# Mutating a minibinder against a Sphingobacteriaceae mobilization protein

The target was a mobilization protein from Sphingobacteriaceae, possibly just one domain of it.

Target sequence: MKKEQSNRTIWFTIRLMPDEYAHIKQSCKKTMFRNLSDYGRNVLLEKTITVLHRDQAIDDTLEELILLRKELNFFGNNFNQTVRKLNSVNGMPEAKHWQSMLEVLRDQLEPSLRQIKERINNYSDLWSQKLLAEKV

Starting minibinder: MLKRLKKVFEEIKEKIEPYKKMFKDIYEEIAKYAKDNPEDEEWKKVLALVKKFYDALSDTQDEIEEFIKLLEEEEEEEE

Here is the predicted structure of the unmutated complex.
Amino acid sequence: MKKEQSNRTIWFTIRLMPDEYAHIKQSCKKTMFRNLSDYGRNVLLEKTITVLHRDQAIDDTLEELILLRKELNFFGNNFNQTVRKLNSVNGMPEAKHWQSMLEVLRDQLEPSLRQIKERINNYSDLWSQKLLAEKV
Amino acid sequence: MLKRLKKVFEEIKEKIEPYKKMFKDIYEEIAKYAKDNPEDEEWKKVLALVKKFYDALSDTQDEIEEFIKLLEEEEEEEE
């Protein structure tokens, strides 16, 4: 970006509580601004600020997905063990045995599937909120 | 960053596929046995439970697939 002239010669100083500074710093991280001074000046001048909500949502989602991938591996190991136990029974296992084993598998699988859906919904909700804000 | 997220969701979708197939195979095997033993209504409960697993896995894959398409659209907008 080519700037013809920039002569910012006046200082504006404010004192902040530690929690106020942390909040402002966190808000700046969500934007495209390179440093706190540029962010603060644009906010004070009531300029349009581009928010990087997508990047934060991606980082949060990736951390949770790594945990989910690990949970799916645990499910896979337990599922294979359960199927081996069912196959070791002479003939077709009784319906009650199938029900008991399937209920154990449900308790292991349902939390992981629920977490996957929750992560998708959280990301989709953030994207929808961005669209709603742009209409206002 | 979007490519990494998309790849992890693709990996999760692929990990679900063998489980979905296994529940389908189990359903078909139990259904054959239940047809030969219609007087035992407990087999209907087993089949319903197996089908719920298959449907839950399939629904999750569908949701992941739709989300991957959303991520692909966001990638195109960045280019």
């Amino acid at each position: 970006m080519k700037k013809e002239q920039s002569n910012r010669t006046i200082w504006f100083t404010i004192r902040l509580m530690p929690d106020e500074y942390a909040h402002i710093k966190q808000s700046c991280k969500k934007t495209m601004f390179r440093n706190l001074s540029d962010y603060g000046r644009n906010v004070l001048l009531e300029k349009t600020i581009t928010v990087l909500h997508r990047d934060q949502a991606i980082d949060d989602t990736l951390e949770e997905l790594i945990l989910l991938r690990k949970e799916l591996n645990f499910f896979g190991n337990n599922f294979n063990q359960t199927v081996r136990k069912l196959n070791s029974v002479n003939g077709m296992p009784e319906a009650k045995h199938w029900q008991s084993m399937l209920e154990v598998l449900r308790d292991q699988l349902e939390p992981s599937l629920r977490q996957i859906k929750e992560r998708i919904n959280n990301y989709s909700d953030l994207w929808s909120q961005k669209l709603l804000a742009e209409k206002v | 960053m979007l490519k990494r997220l998309k790849k992890v969701f693709e990996e999760i979708k692929e990990k679900i596929e063998p489980y979905k197939k296994m529940f389908k195979d189990i359903y078909e095997e139990i259904a054959k046995y239940a047809k030969d033993n219609p007087e035992d209504e407990e087999w209907k409960k087993v089949l319903a439970l197996v089908k719920k697993f298959y449907d839950a896995l399939s629904d999750t894959q569908d949701e992941i697939e739709e989300f991957i398409k959303l991520l692909e659209e966001e990638e195109e907008e960045e280019e």

Every structure and binding effect here was computed, and none was measured.

## Design 1

Think of Glu42 to Val, in the binder's second helix, as a predicted downgrade to binding. The glutamate had only grazed the target's Ala95 and Gln99, yet with valine the binder could not be placed reliably. Such faint contacts did not explain the loss. The starting design remained the reference.

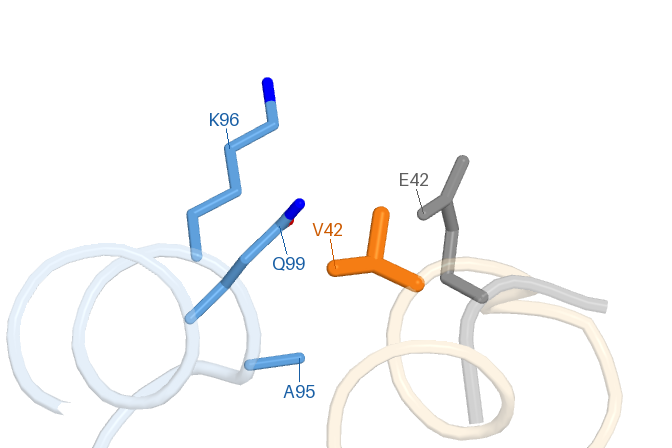
Glu42 to Val near Ala95, Lys96 and Gln99, with the old side chain gray, the new one orange and target residues blue. Here and below, any dashes link polar atoms that lie close in one sampled model; only those that persist from model to model count as bonds in the text.

## Design 2

Under Phe67 to Val, interaction with the target was predicted to be disfavoured. The ring, late in the second helix, had rested against the target's Ile120 and Tyr123. Valine was probably too short to fill that hydrophobic space. No dependable complex emerged, and the mutation was dropped.

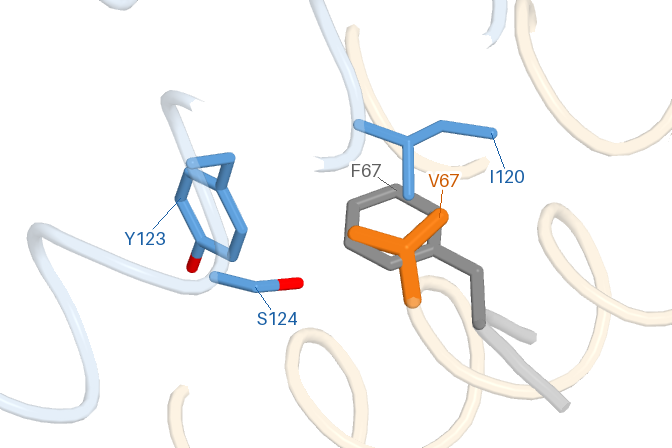
Phe67 to Val beside the target's Ile120, Tyr123 and Ser124.

## Design 3

Carrying Phe23 to Tyr and Ala56 to Leu, the binder was expected to attach less firmly. Phe23, in the first helix, had met the target's Phe79, while Ala56, in the second, had brushed Leu113. Both mutations added bulk, but the binder's placement became uncertain and neither could be singled out. The reference stood.

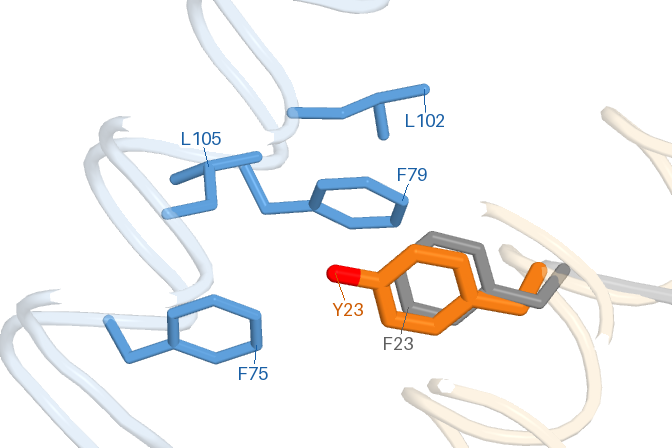
Phe23 to Tyr among the target's Phe75, Phe79, Leu102 and Leu105.

## Design 4

Phe53 to Gln, midway along the second helix, was a predicted upgrade. The phenylalanine had touched the target's Leu102, Leu105, Arg106 and Leu109. Glutamine kept only Leu109, while the binder's Leu49 picked up the target's Gln99. The contacts alone did not explain the gain, though a slimmer side chain may have let the helices settle together. This became the reference.

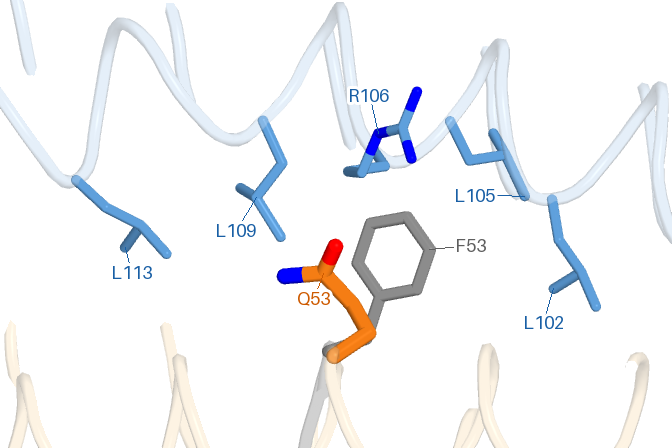
Phe53 to Gln facing the target's Leu102, Leu105, Arg106, Leu109 and Leu113.

## Design 5

With Thr60 to Phe and Glu74 to Met, both in the second helix, the modelled interaction was strongly disfavoured. Phe60 kept the target's Leu113 and Ile116 and added Leu68 and Lys117. Met74 stayed against the target's Tyr123 and Trp127 but gave up glutamate's hydrogen bonds to them.

Contacts shifted elsewhere too, with the binder's Ile12 leaving the target's Leu65 and its Phe23 leaving Phe79. The new ring may have wedged the chains apart, or the lost hydrogen bonds may have mattered. Neither mutation was kept.

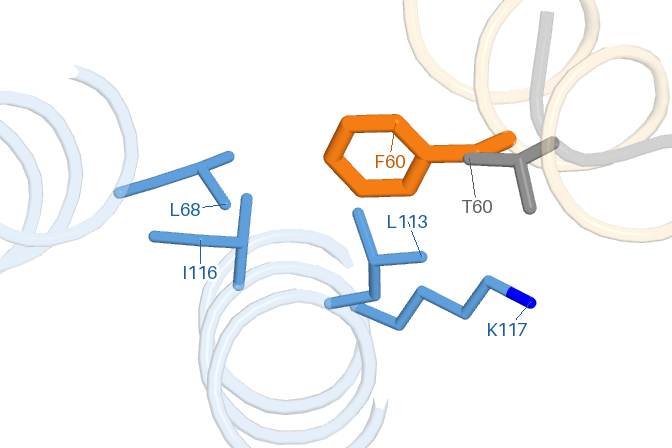
Thr60 to Phe among the target's Leu68, Leu113, Ile116 and Lys117.

## Design 6

A binder carrying Ile12 to Gln, Tyr33 to Asp, Glu77 to Gln and Glu78 to Gln was predicted to hold less firmly. In the first helix, Gln12 only skimmed the target's Leu65, where isoleucine had nestled, and Asp33 let go of Met92. Near the binder's end, Gln77 lost a faint contact with the target's Trp127, and Gln78 lost the salt bridge to Arg54. A polar group facing leucine was one plausible cost among several, and the set was discarded.

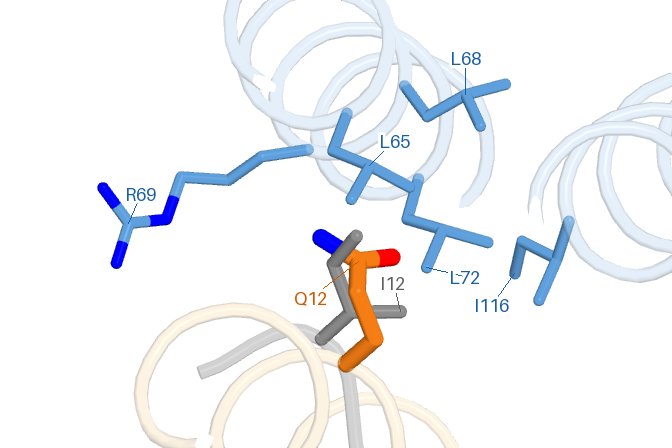
Ile12 to Gln near the target's Leu65, Leu68, Arg69, Leu72 and Ile116.

## Design 7

Trp43 to Asn with Phe67 to Tyr amounted to a large downgrade in predicted binding. Early in the second helix, Trp43 had covered the target's Met92, Glu94, Ala95 and Trp98, a span asparagine could hardly match. Tyr67 brought a hydroxyl to the site by the target's Ile120 and Tyr123. Either might have hurt, and no convincing arrangement was found. The reference stayed.

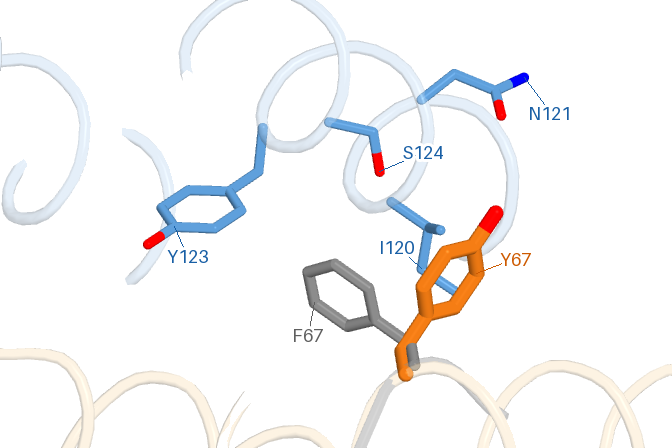
Phe67 to Tyr, laid onto the earlier design's pose, beside the target's Ile120, Asn121, Tyr123 and Ser124.

## Design 8

Under Ile16 to Ala, Val46 to Tyr, Glu63 to Trp and Glu74 to Val, the computed interaction was heavily disfavoured. Ile16 had grazed the target's Leu113, Val46 had sat against Ala95 and Trp98, Glu63 had met Lys117, and Glu74 had hydrogen-bonded to Tyr123 and Trp127. Crowding by the new rings or the loss of polar partners could have been responsible, but the complex was too uncertain to tell. All four were dropped.

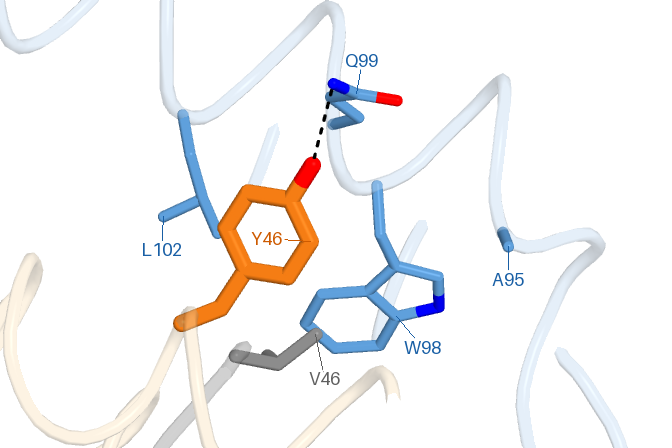
Val46 to Tyr facing the target's Ala95, Trp98, Gln99 and Leu102.

## Design 9

Carrying Leu5 to Ile and Tyr33 to Ile, at opposite ends of the first helix, the binder was expected to attach about as firmly as before. Ile5 kept the target's Thr61 and traded Tyr123 for Ile58 and Leu62, while Ile33 still met Met92. Both sites stayed hydrophobic, which probably suited them, although the binder's Glu74 lost the target's Tyr123. The reference was unchanged.

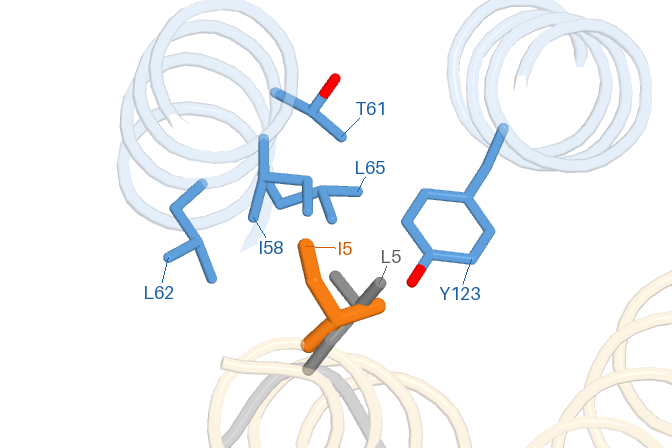
Leu5 to Ile among the target's Ile58, Thr61, Leu62, Leu65 and Tyr123.

## Design 10

Think of Tyr19 to Pro, in the middle of the first helix, as roughly neutral for predicted binding. Tyrosine had lain against the target's Leu72, Phe75 and Gly76, hydrogen-bonding to the backbone of Leu72 and Gly76. Proline kept only Phe75, and the binder's Phe23 gained the target's Leu102. Since proline also tends to strain helices, the tie suggested that tyrosine had contributed little overall. The mutation was not kept.

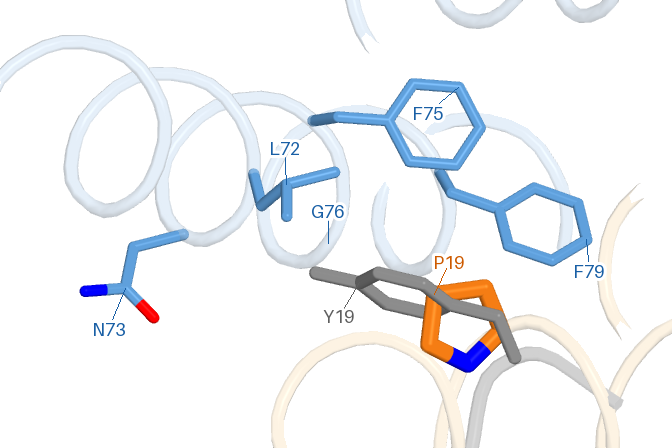
Tyr19 to Pro beside the target's Leu72, Asn73, Phe75, Gly76 and Phe79.

## Design 11

With Leu2 to Phe and Glu11 to Asp, both early in the first helix, the modelled interaction was essentially unaffected. Phe2 reached the target's Trp127, replacing leucine's glancing contacts with Arg54, Ile58 and Tyr123. Asp11, shorter but still negative, preserved the salt bridge to the target's Arg69. Any gain may have been offset as the binder's Leu5 left the target's Thr61 and its Glu74 left Tyr123. The reference held.

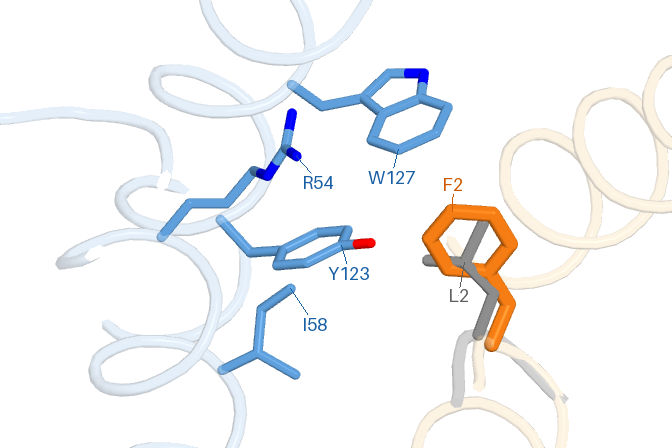
Leu2 to Phe near the target's Arg54, Ile58, Tyr123 and Trp127.

## Design 12

Carrying Tyr19 to Gln and Phe23 to Tyr, the binder was predicted to attach more firmly. Gln19 kept the target's Phe75 and the hydrogen bond to the Leu72 backbone. One turn along the helix, Tyr23 held the target's Phe79 and added Phe75 and Leu109.

Tyr23 had also appeared in the less favourable design 3, so its value may have depended on its surroundings, perhaps the room left by a smaller residue 19. The pair became part of the new reference.

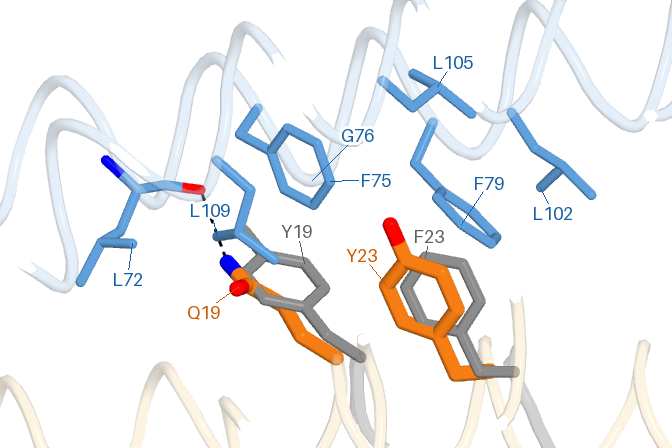
Tyr19 to Gln and Phe23 to Tyr near the target's Leu72, Phe75, Gly76, Phe79 and Leu109.

## Design 13

Tyr33 to Asp with Glu74 to Asp was a neutral change by prediction. This time Asp33 stayed in touch with the target's Met92, although the binder's Trp43 lost it. The shorter Asp74 no longer reached the target's Tyr123 but still hydrogen-bonded to Trp127, which may have sufficed. Neither was carried forward.

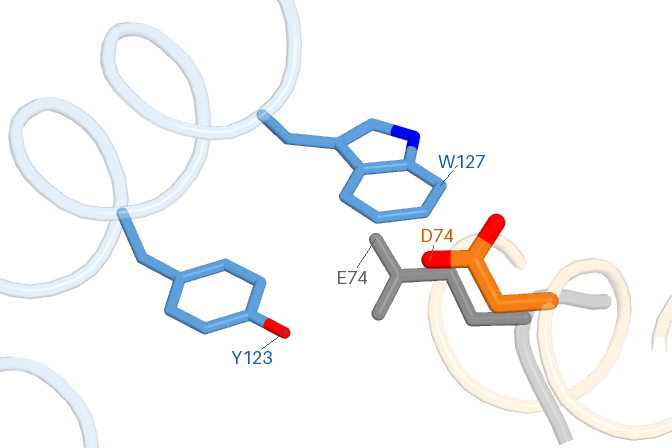
Glu74 to Asp beside the target's Tyr123 and Trp127.

## Design 14

Under Met1 to Ser, Gln19 to Leu, Glu29 to Met and Ala56 to Met, interaction was predicted to be favoured. At the binder's tip, Ser1 loosened its contact with the target's Ile58. Leu19 gave up the backbone hydrogen bond but stayed against the target's Phe75. Met29 reached the target's Trp98, where glutamate had only brushed Asn87, and Met56 extended across Glu110 and Leu113. The binder's Gln53 also gained a hydrogen bond to the target's Leu102 backbone.

Flexible, nonpolar methionines plausibly filled gaps, though no mutation was tested alone. All four entered the reference.

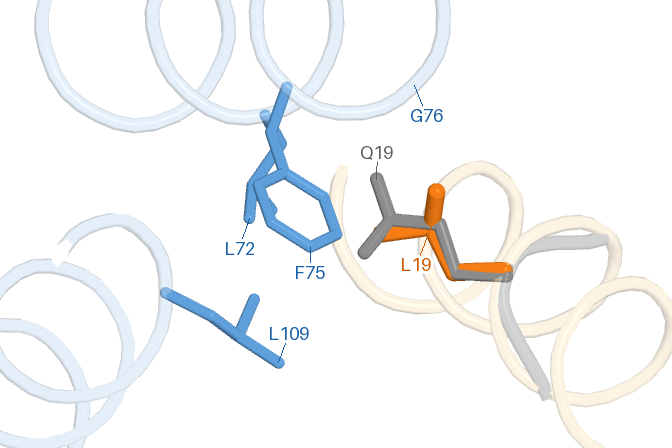
Gln19 to Leu among the target's Leu72, Phe75, Gly76 and Leu109.

## Design 15

With Arg4 to Ala, Tyr33 to Asp, Leu71 to Val and Glu78 to Asn, the binder was expected to hold with about equal firmness. Ala4 still touched the target's Leu62, but Asp33 lost Met92, Val71 fell short of Tyr123, and Asn78 gave up the Arg54 salt bridge. These contacts, all near helix ends, appeared dispensable, or were offset by others such as the binder's Leu5 meeting the target's Tyr123. The reference stayed.

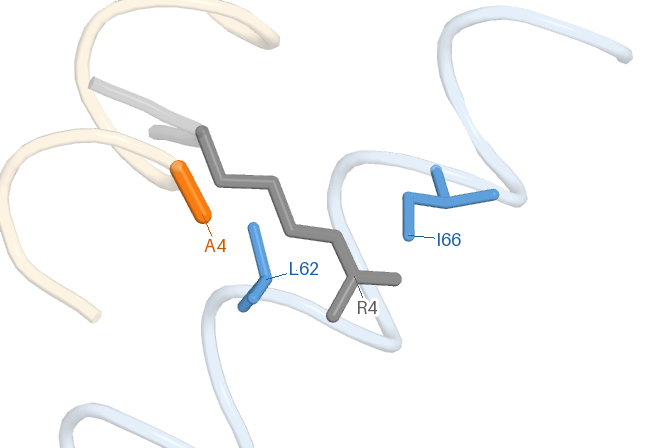
Arg4 to Ala near the target's Leu62 and Ile66.

## Design 16

Think of Met22 to Glu with Glu73 to Ala as neutral for computed binding. In the first helix, Glu22 kept the target's Phe79, perhaps through the nonpolar stem of its side chain, but lost Asn80. Binder position 73 had no lasting contact before or after. Neither mutation was adopted.

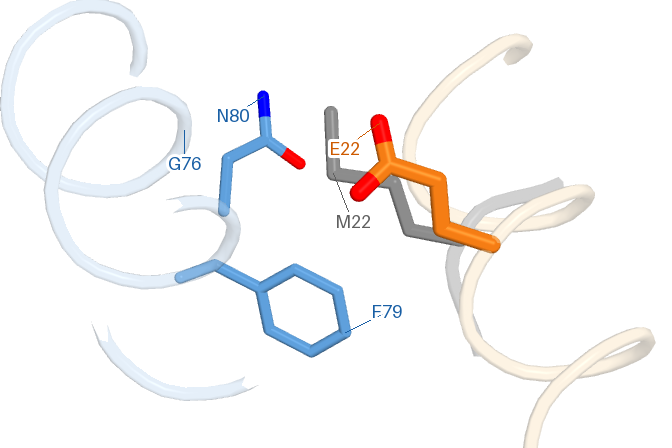
Met22 to Glu beside the target's Gly76, Phe79 and Asn80.

## The best design

Design 14 came out best, with a confidently modelled interface and far better predicted binding than the start. It differed from the starting binder at Ser1, Leu19, Tyr23, Met29, Gln53 and Met56.

Final sequence: SLKRLKKVFEEIKEKIEPLKKMYKDIYEMIAKYAKDNPEDEEWKKVLALVKKQYDMLSDTQDEIEEFIKLLEEEEEEEE

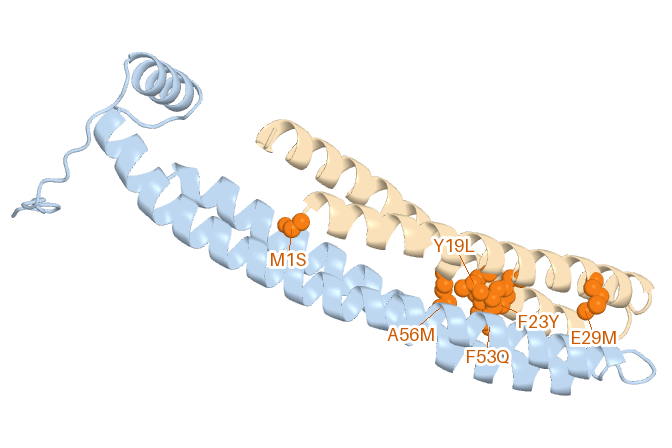
The final complex, with the target pale blue, the binder pale orange and the side chains that differ from the start as orange spheres.

## What this target wants

The predictions favoured two helices laid along a long, mostly hydrophobic surface. On the binder's first helix, nonpolar residues at 5, 8, 9 and 12 covered the target's Thr61, Leu62 and Leu65. Leu19 and Tyr23 met the target's Phe75, and Met29 and Ile30 met Trp98. On the second helix, Trp43 and Val46 lay by the target's Ala95 and Trp98, Met56 and Leu57 by Leu113, and Phe67 by Ile120 and Tyr123.

Polar side chains had their places too. Glutamine was preferred to phenylalanine at binder position 53, the only gain traced to a single mutation. An acid at 11 paired with the target's Arg69, and one at 74 could hydrogen-bond to Tyr123 or Trp127. Binder positions 4, 19, 22 and 33 tolerated quite different chemistry.

The predictions argued most directly against valine at binder positions 42 and 67. With less certainty, since these mutations came in groups, they also disfavoured large rings at 46, 60 and 63, a polar residue at 12, a small replacement for Trp43, and a nonpolar residue at 74.